Q: The target is a STAS/SEC14 domain-containing protein from an unclassified Nostoc: MAEIDRAITKLAIESLPDEKVLALSDMQMETQQQEVFSNLQARYREGQLNDAEGSQLDELMQVYRCGLVSKARALKVAVERNLKPVFN

The starting design is a 93-residue minibinder: SKEALVLILDFIISILEDPELEEVFLGETPFDSTPEEIAKFAIKLAKRVKKKDPEKAKKFRESFKKIKKSLKEAGLMSPKEEEAFNKIIEALN

How does it sit?

A: All structures here are predicted, and the binding outcomes are computed from them rather than measured. The binder's first helix lies along target L68, A72, L75 and K76, with salt bridges from binder D10 and E17 to target K76 and R73. The following loop covers target Y64 and K71, while several binder helices surround target F87.

Q: Binder F25 rests against target Y64, R65 and L68. Would the F25L variant be preferred over the starting design?

A: No, neither is predicted to bind better, so F25 stays. Leucine keeps only the contact with target R65, suggesting that the full ring is dispensable.

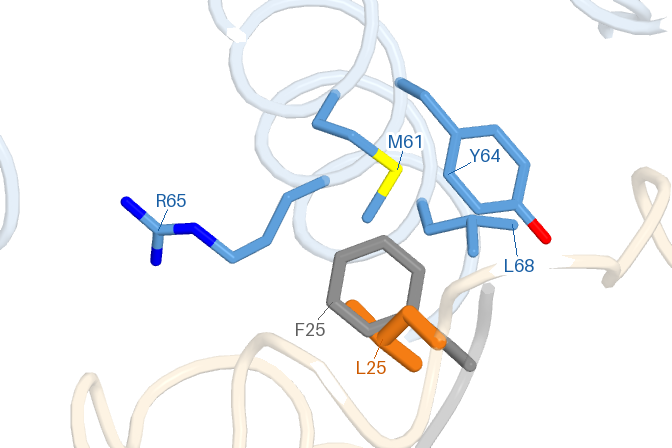
F25L beside target M61, Y64, R65 and L68, with the old side chain gray, the new orange and target residues blue. In every panel, a dashed line is a polar contact in that particular model; the description keeps to bonds found in a majority of the models.

Q: Binder L16 touches target L68 and V69, P30 touches target Y64, and E81 target F87. How does predicted affinity change with L16A, P30T and E81D?

A: It rises, and this becomes the working design. A16 gives up leucine's packing but retains a backbone hydrogen bond to target R65. T30 meets target Q28, and D81 stays on target F87. Binder L9 and I12 gain target A72 and L68, so the helix may settle differently, though no single mutation can be credited.

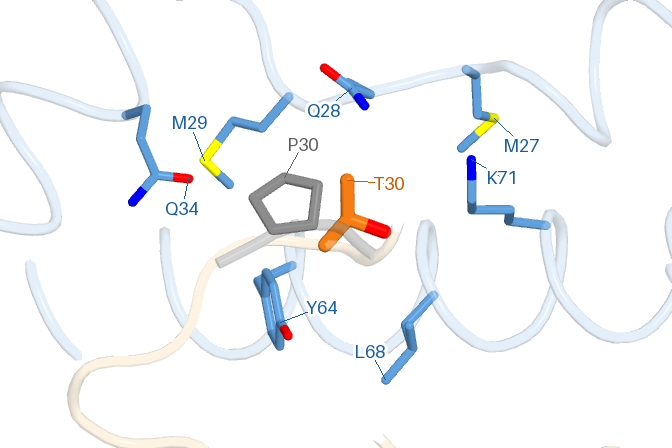
P30T with target Q28, Y64 and K71.

Q: Binder E28 grazes target Q34, Q41 and Y64, P35 covers target P85, V86 and F87, and D81 also meets F87. What do E28Q, P35A and D81T do to binding strength?

A: Predicted strength decreases. Q28 remains peripheral, A35 loses target P85, and T81 only brushes target F87, which binder E36 also leaves. Thinner packing around this target loop is a plausible cause.

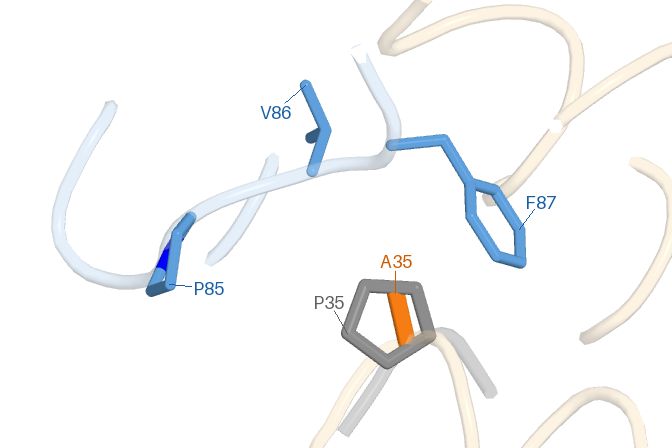
P35A with target P85, V86 and F87.

Q: Binder loop residue F31 lies against target L68, K71 and L75. Is binding worse or better with F31W?

A: Neither, as modelled. Tryptophan keeps those partners and the backbone hydrogen bond to target K71, so the larger ring seems to fit without adding much.

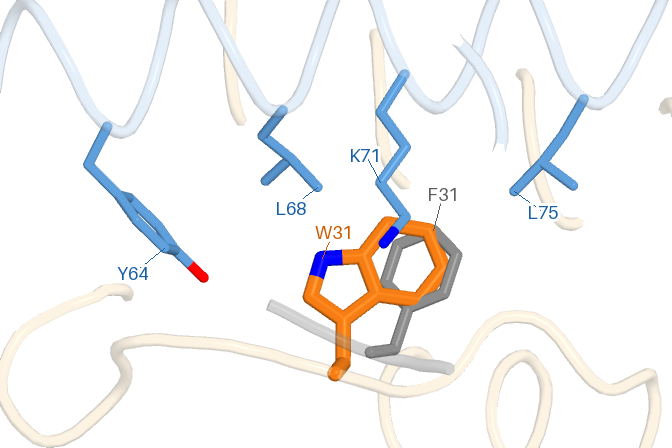
F31W with target Y64, L68, K71 and L75.

Q: Binder T30 contacts target Q28. Would T30V improve, impair or maintain binding?

A: It is expected to maintain it. Valine, similar in shape but nonpolar, also reaches target Y64 and K71. The threonine hydroxyl appears unnecessary.

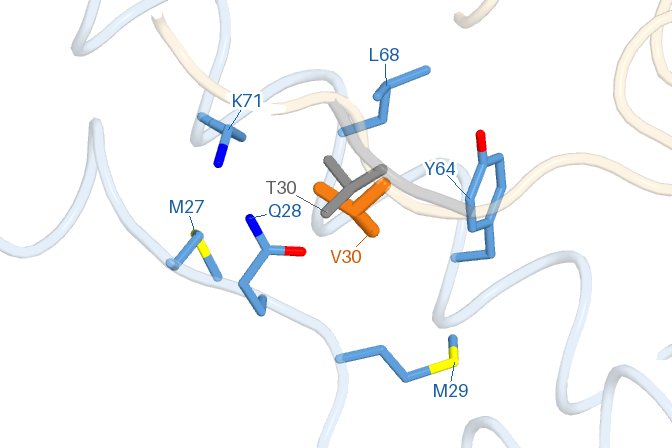
T30V with target Q28, Y64 and K71.

Q: Binder K2 touches target V79 and hydrogen-bonds to target N82 and the E80 backbone. Binder S78 bonds to the target's N88 backbone, and K80 meets target F87. Do K2Y, S78L and K80H compromise binding?

A: No, the prediction matches the working design. Those hydrogen bonds disappear, but Y2 lies against target V79 and E80, and H80 against target F87 and N88. Added packing around F87 may compensate.

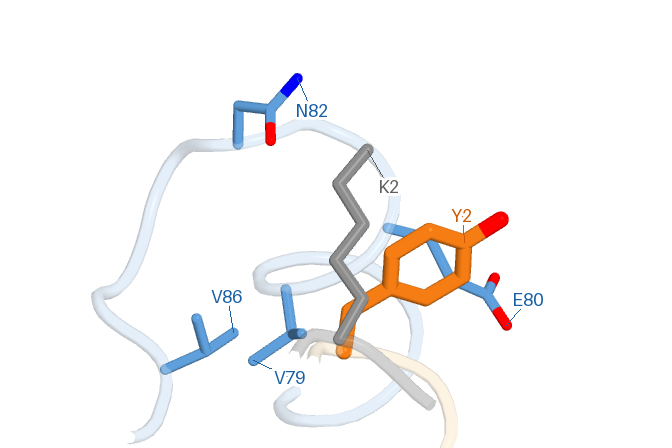
K2Y with target V79, E80 and N82.

Q: Binder A16, in the first helix, hydrogen-bonds to target R65. Would A16S be preferred?

A: No, neither has a predicted advantage. Serine keeps the bond, presumably because it comes from the backbone.

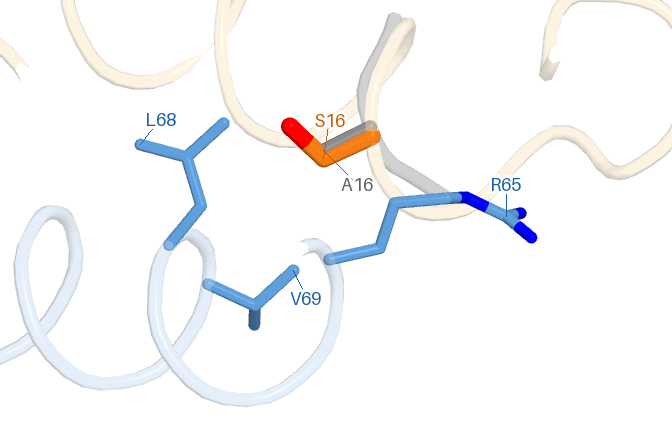
A16S with target R65, L68 and V69.

Q: Binder D10 pairs with target K76, F31 contacts target L68, K71 and L75, and D81 meets target F87. How does predicted affinity respond to D10S, F31I and D81R?

A: It holds steady. S10 replaces the salt bridge with a hydrogen bond, I31 trades target L75 for Y64 and adds a backbone bond to target Q28, and R81 stays on target F87. These exchanges may balance out.

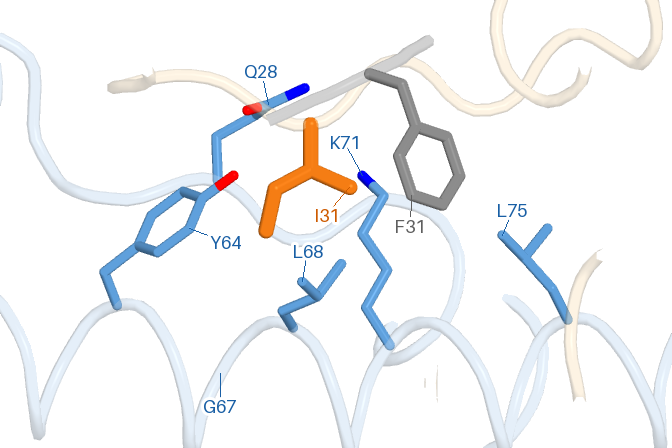
F31I with target Q28, Y64, L68, K71 and L75.

Q: Binder E28 only skims target Q34, Q41 and Y64. What impact does E28F have?

A: Computed binding strength is unaffected. Phenylalanine skims the same residues, probably burying too little surface to matter.

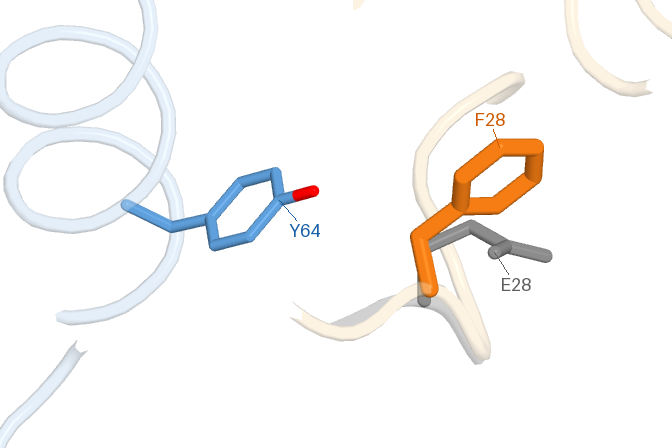
E28F with target Y64.

Q: Binder S1 brushes target V86 and F87, and K2 engages target V79, E80 and N82. Loop residue S33 hydrogen-bonds to target D26 and K84 and touches L75. Is binding worse or better with S1W, K2F and S33F?

A: Far worse, by prediction. W1 finds no stable partner, F2 keeps only target V79, and F33 lies against target L68, K71, A72 and L75. Lost hydrogen bonds and added bulk may both contribute, and the first helix sheds several contacts too.

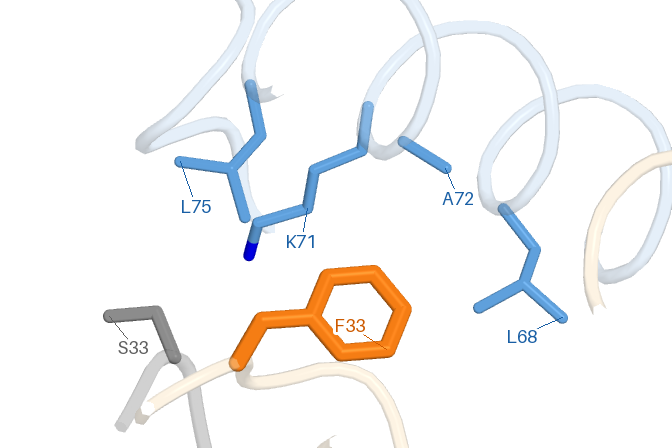
S33F with target L68, K71, A72 and L75, the old binder overlaid on the new pose.

Q: Binder E17 touches target R6 and forms a salt bridge with target R73. Would E17K improve, impair or maintain binding?

A: It is predicted to maintain it. Lysine meets target V69 but puts positive charge near both arginines. The contacts do not explain why that is tolerated.

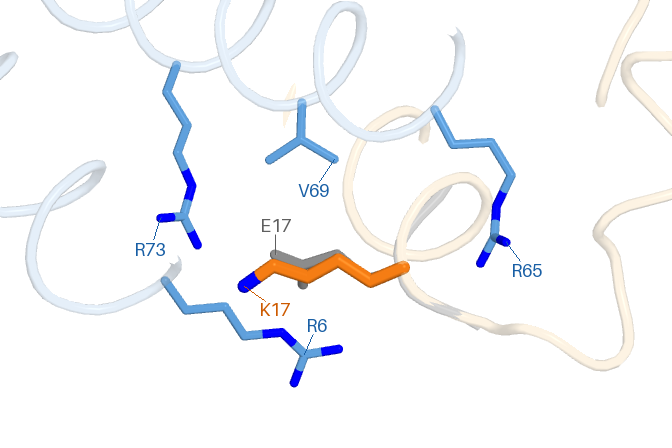
E17K with target R6, V69 and R73.

Q: Binder V6 touches target K76, A16 bonds to target R65, and R48 in the second helix has no lasting target contact. Do V6I, A16T and R48K compromise binding?

A: Yes, predicted binding weakens, although I6 adds target V79 and E80, and T16 presses against target R65 and V69. K48 remains unengaged. Binder I12 loses target L68, so the branched threonine may unsettle the helix, but its effect is not isolated.

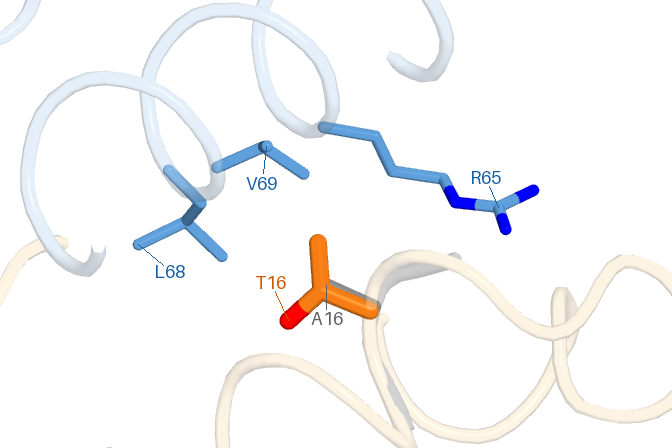
A16T with target R65, L68 and V69.

Q: Binder L5 touches target V86, A16 bonds to target R65, and S33 to target D26 and K84. Would a variant with L5E, A16G and S33E be preferred?

A: No, the working design is predicted to bind better. E5 meets nonpolar target V79 and V86, and G16 keeps its backbone bond. E33 gains a salt bridge to target K71 but sits near the negative target D26. Poorly placed charge or a helix loosened by glycine could be responsible.

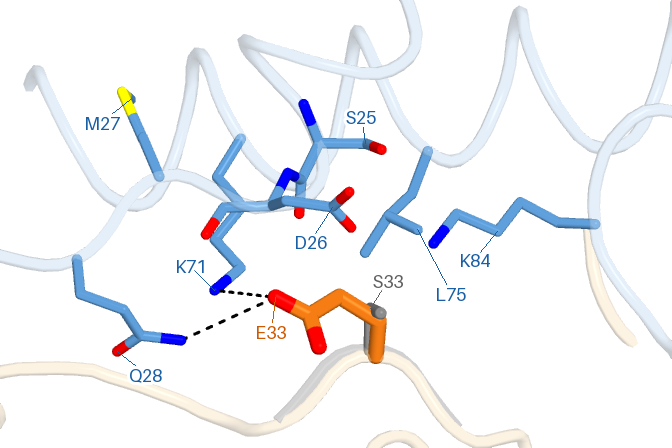
S33E with target D26, Q28, K71 and K84.

Q: How does predicted affinity change with S33N alone, at that same contact with target D26 and K84?

A: It falls. Asparagine keeps target D26 and L75 and bonds to the target's S25 backbone, but loses K84. Serine's short side chain probably fits this polar spot better.

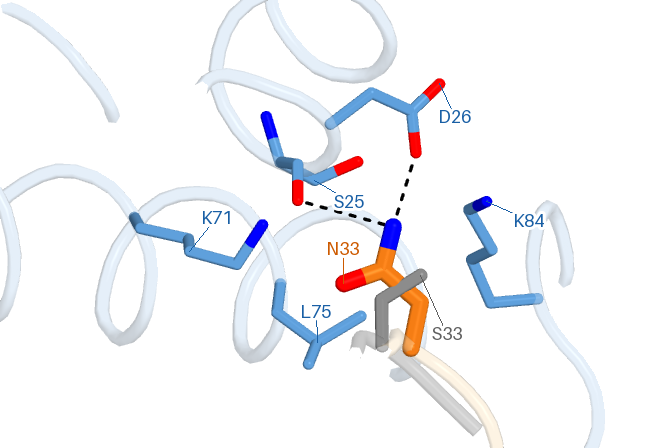
S33N with target S25, D26, L75 and K84.

Q: Binder loop residue D32 hydrogen-bonds to target Q28. What does D32P do to binding strength?

A: Predicted strength increases, and the mutation joins the working design. Proline only grazes target L68, K71 and L75. Elsewhere, binder L5 and I8 gain target F87, and the loop exchanges backbone bonds to target Y64 and K71 for one to Q41. Proline may help by restricting the loop to a favorable shape.

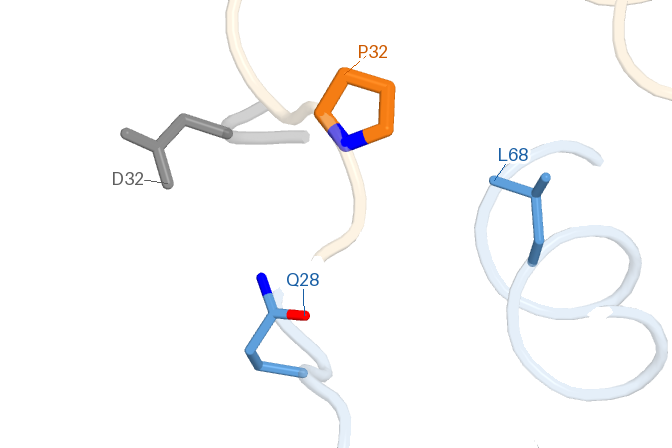
D32P with target Q28 and L68.

Q: Binder V6 now touches target K76 and E80, L26 rests on target Q41, Y44 and M61, and D53 has no regular target partner. Is binding worse or better with V6S, L26E and D53S?

A: Neither in the prediction, so the working design stays. S6 and E26 keep only faint contacts, and S53 remains unengaged. The lost packing appears nonessential.

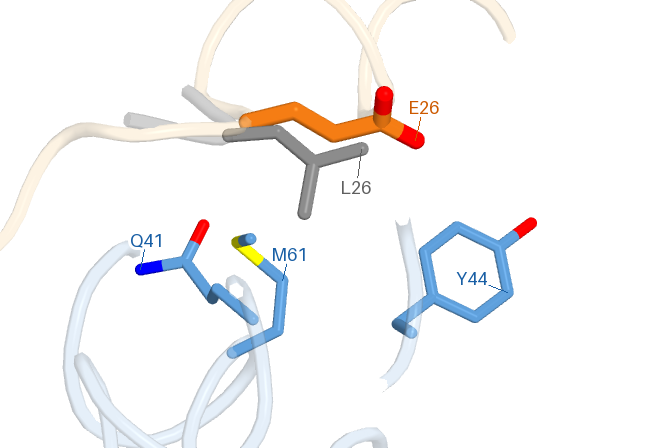
L26E with target Q41, Y44 and M61.

Q: Which design ranks best overall?

A: The one carrying L16A, P30T, D32P and E81D, predicted to bind far better than the start, with a confidently modelled interface: SKEALVLILDFIISIAEDPELEEVFLGETTFPSTPEEIAKFAIKLAKRVKKKDPEKAKKFRESFKKIKKSLKEAGLMSPKDEEAFNKIIEALN

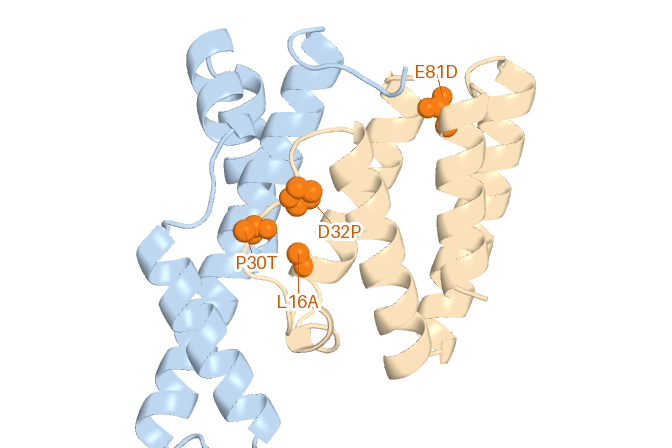
The final complex, with the target pale blue, the binder pale orange and side chains that differ from the start as orange spheres.

Q: What does this target want from a binder?

A: The predictions favor a design with nonpolar helix residues, binder L9, I12 and I13, along target L68, A72 and L75, although those binder positions are never varied. Binder L5, I8, P35, A39 and A84 enclose target F87, and a variant that thins the packing there fares worse.

In the binder's loop, they favor proline at 32 and a hydrophobic residue at 31, where phenylalanine, tryptophan and isoleucine all appear acceptable before that proline is added. Serine is preferred at 33, where it finally bonds to target K71, and every variant with something larger there ranks lower. Alanine or serine suits binder position 16, while 17, 25, 28 and 30 each tolerate a substitution.

The clearest thing to avoid is enlarging binder S33. Threonine or glycine at 16, charge at 5 and paired aromatics at 1 and 2 are also suspect, but that evidence comes only from combined mutations.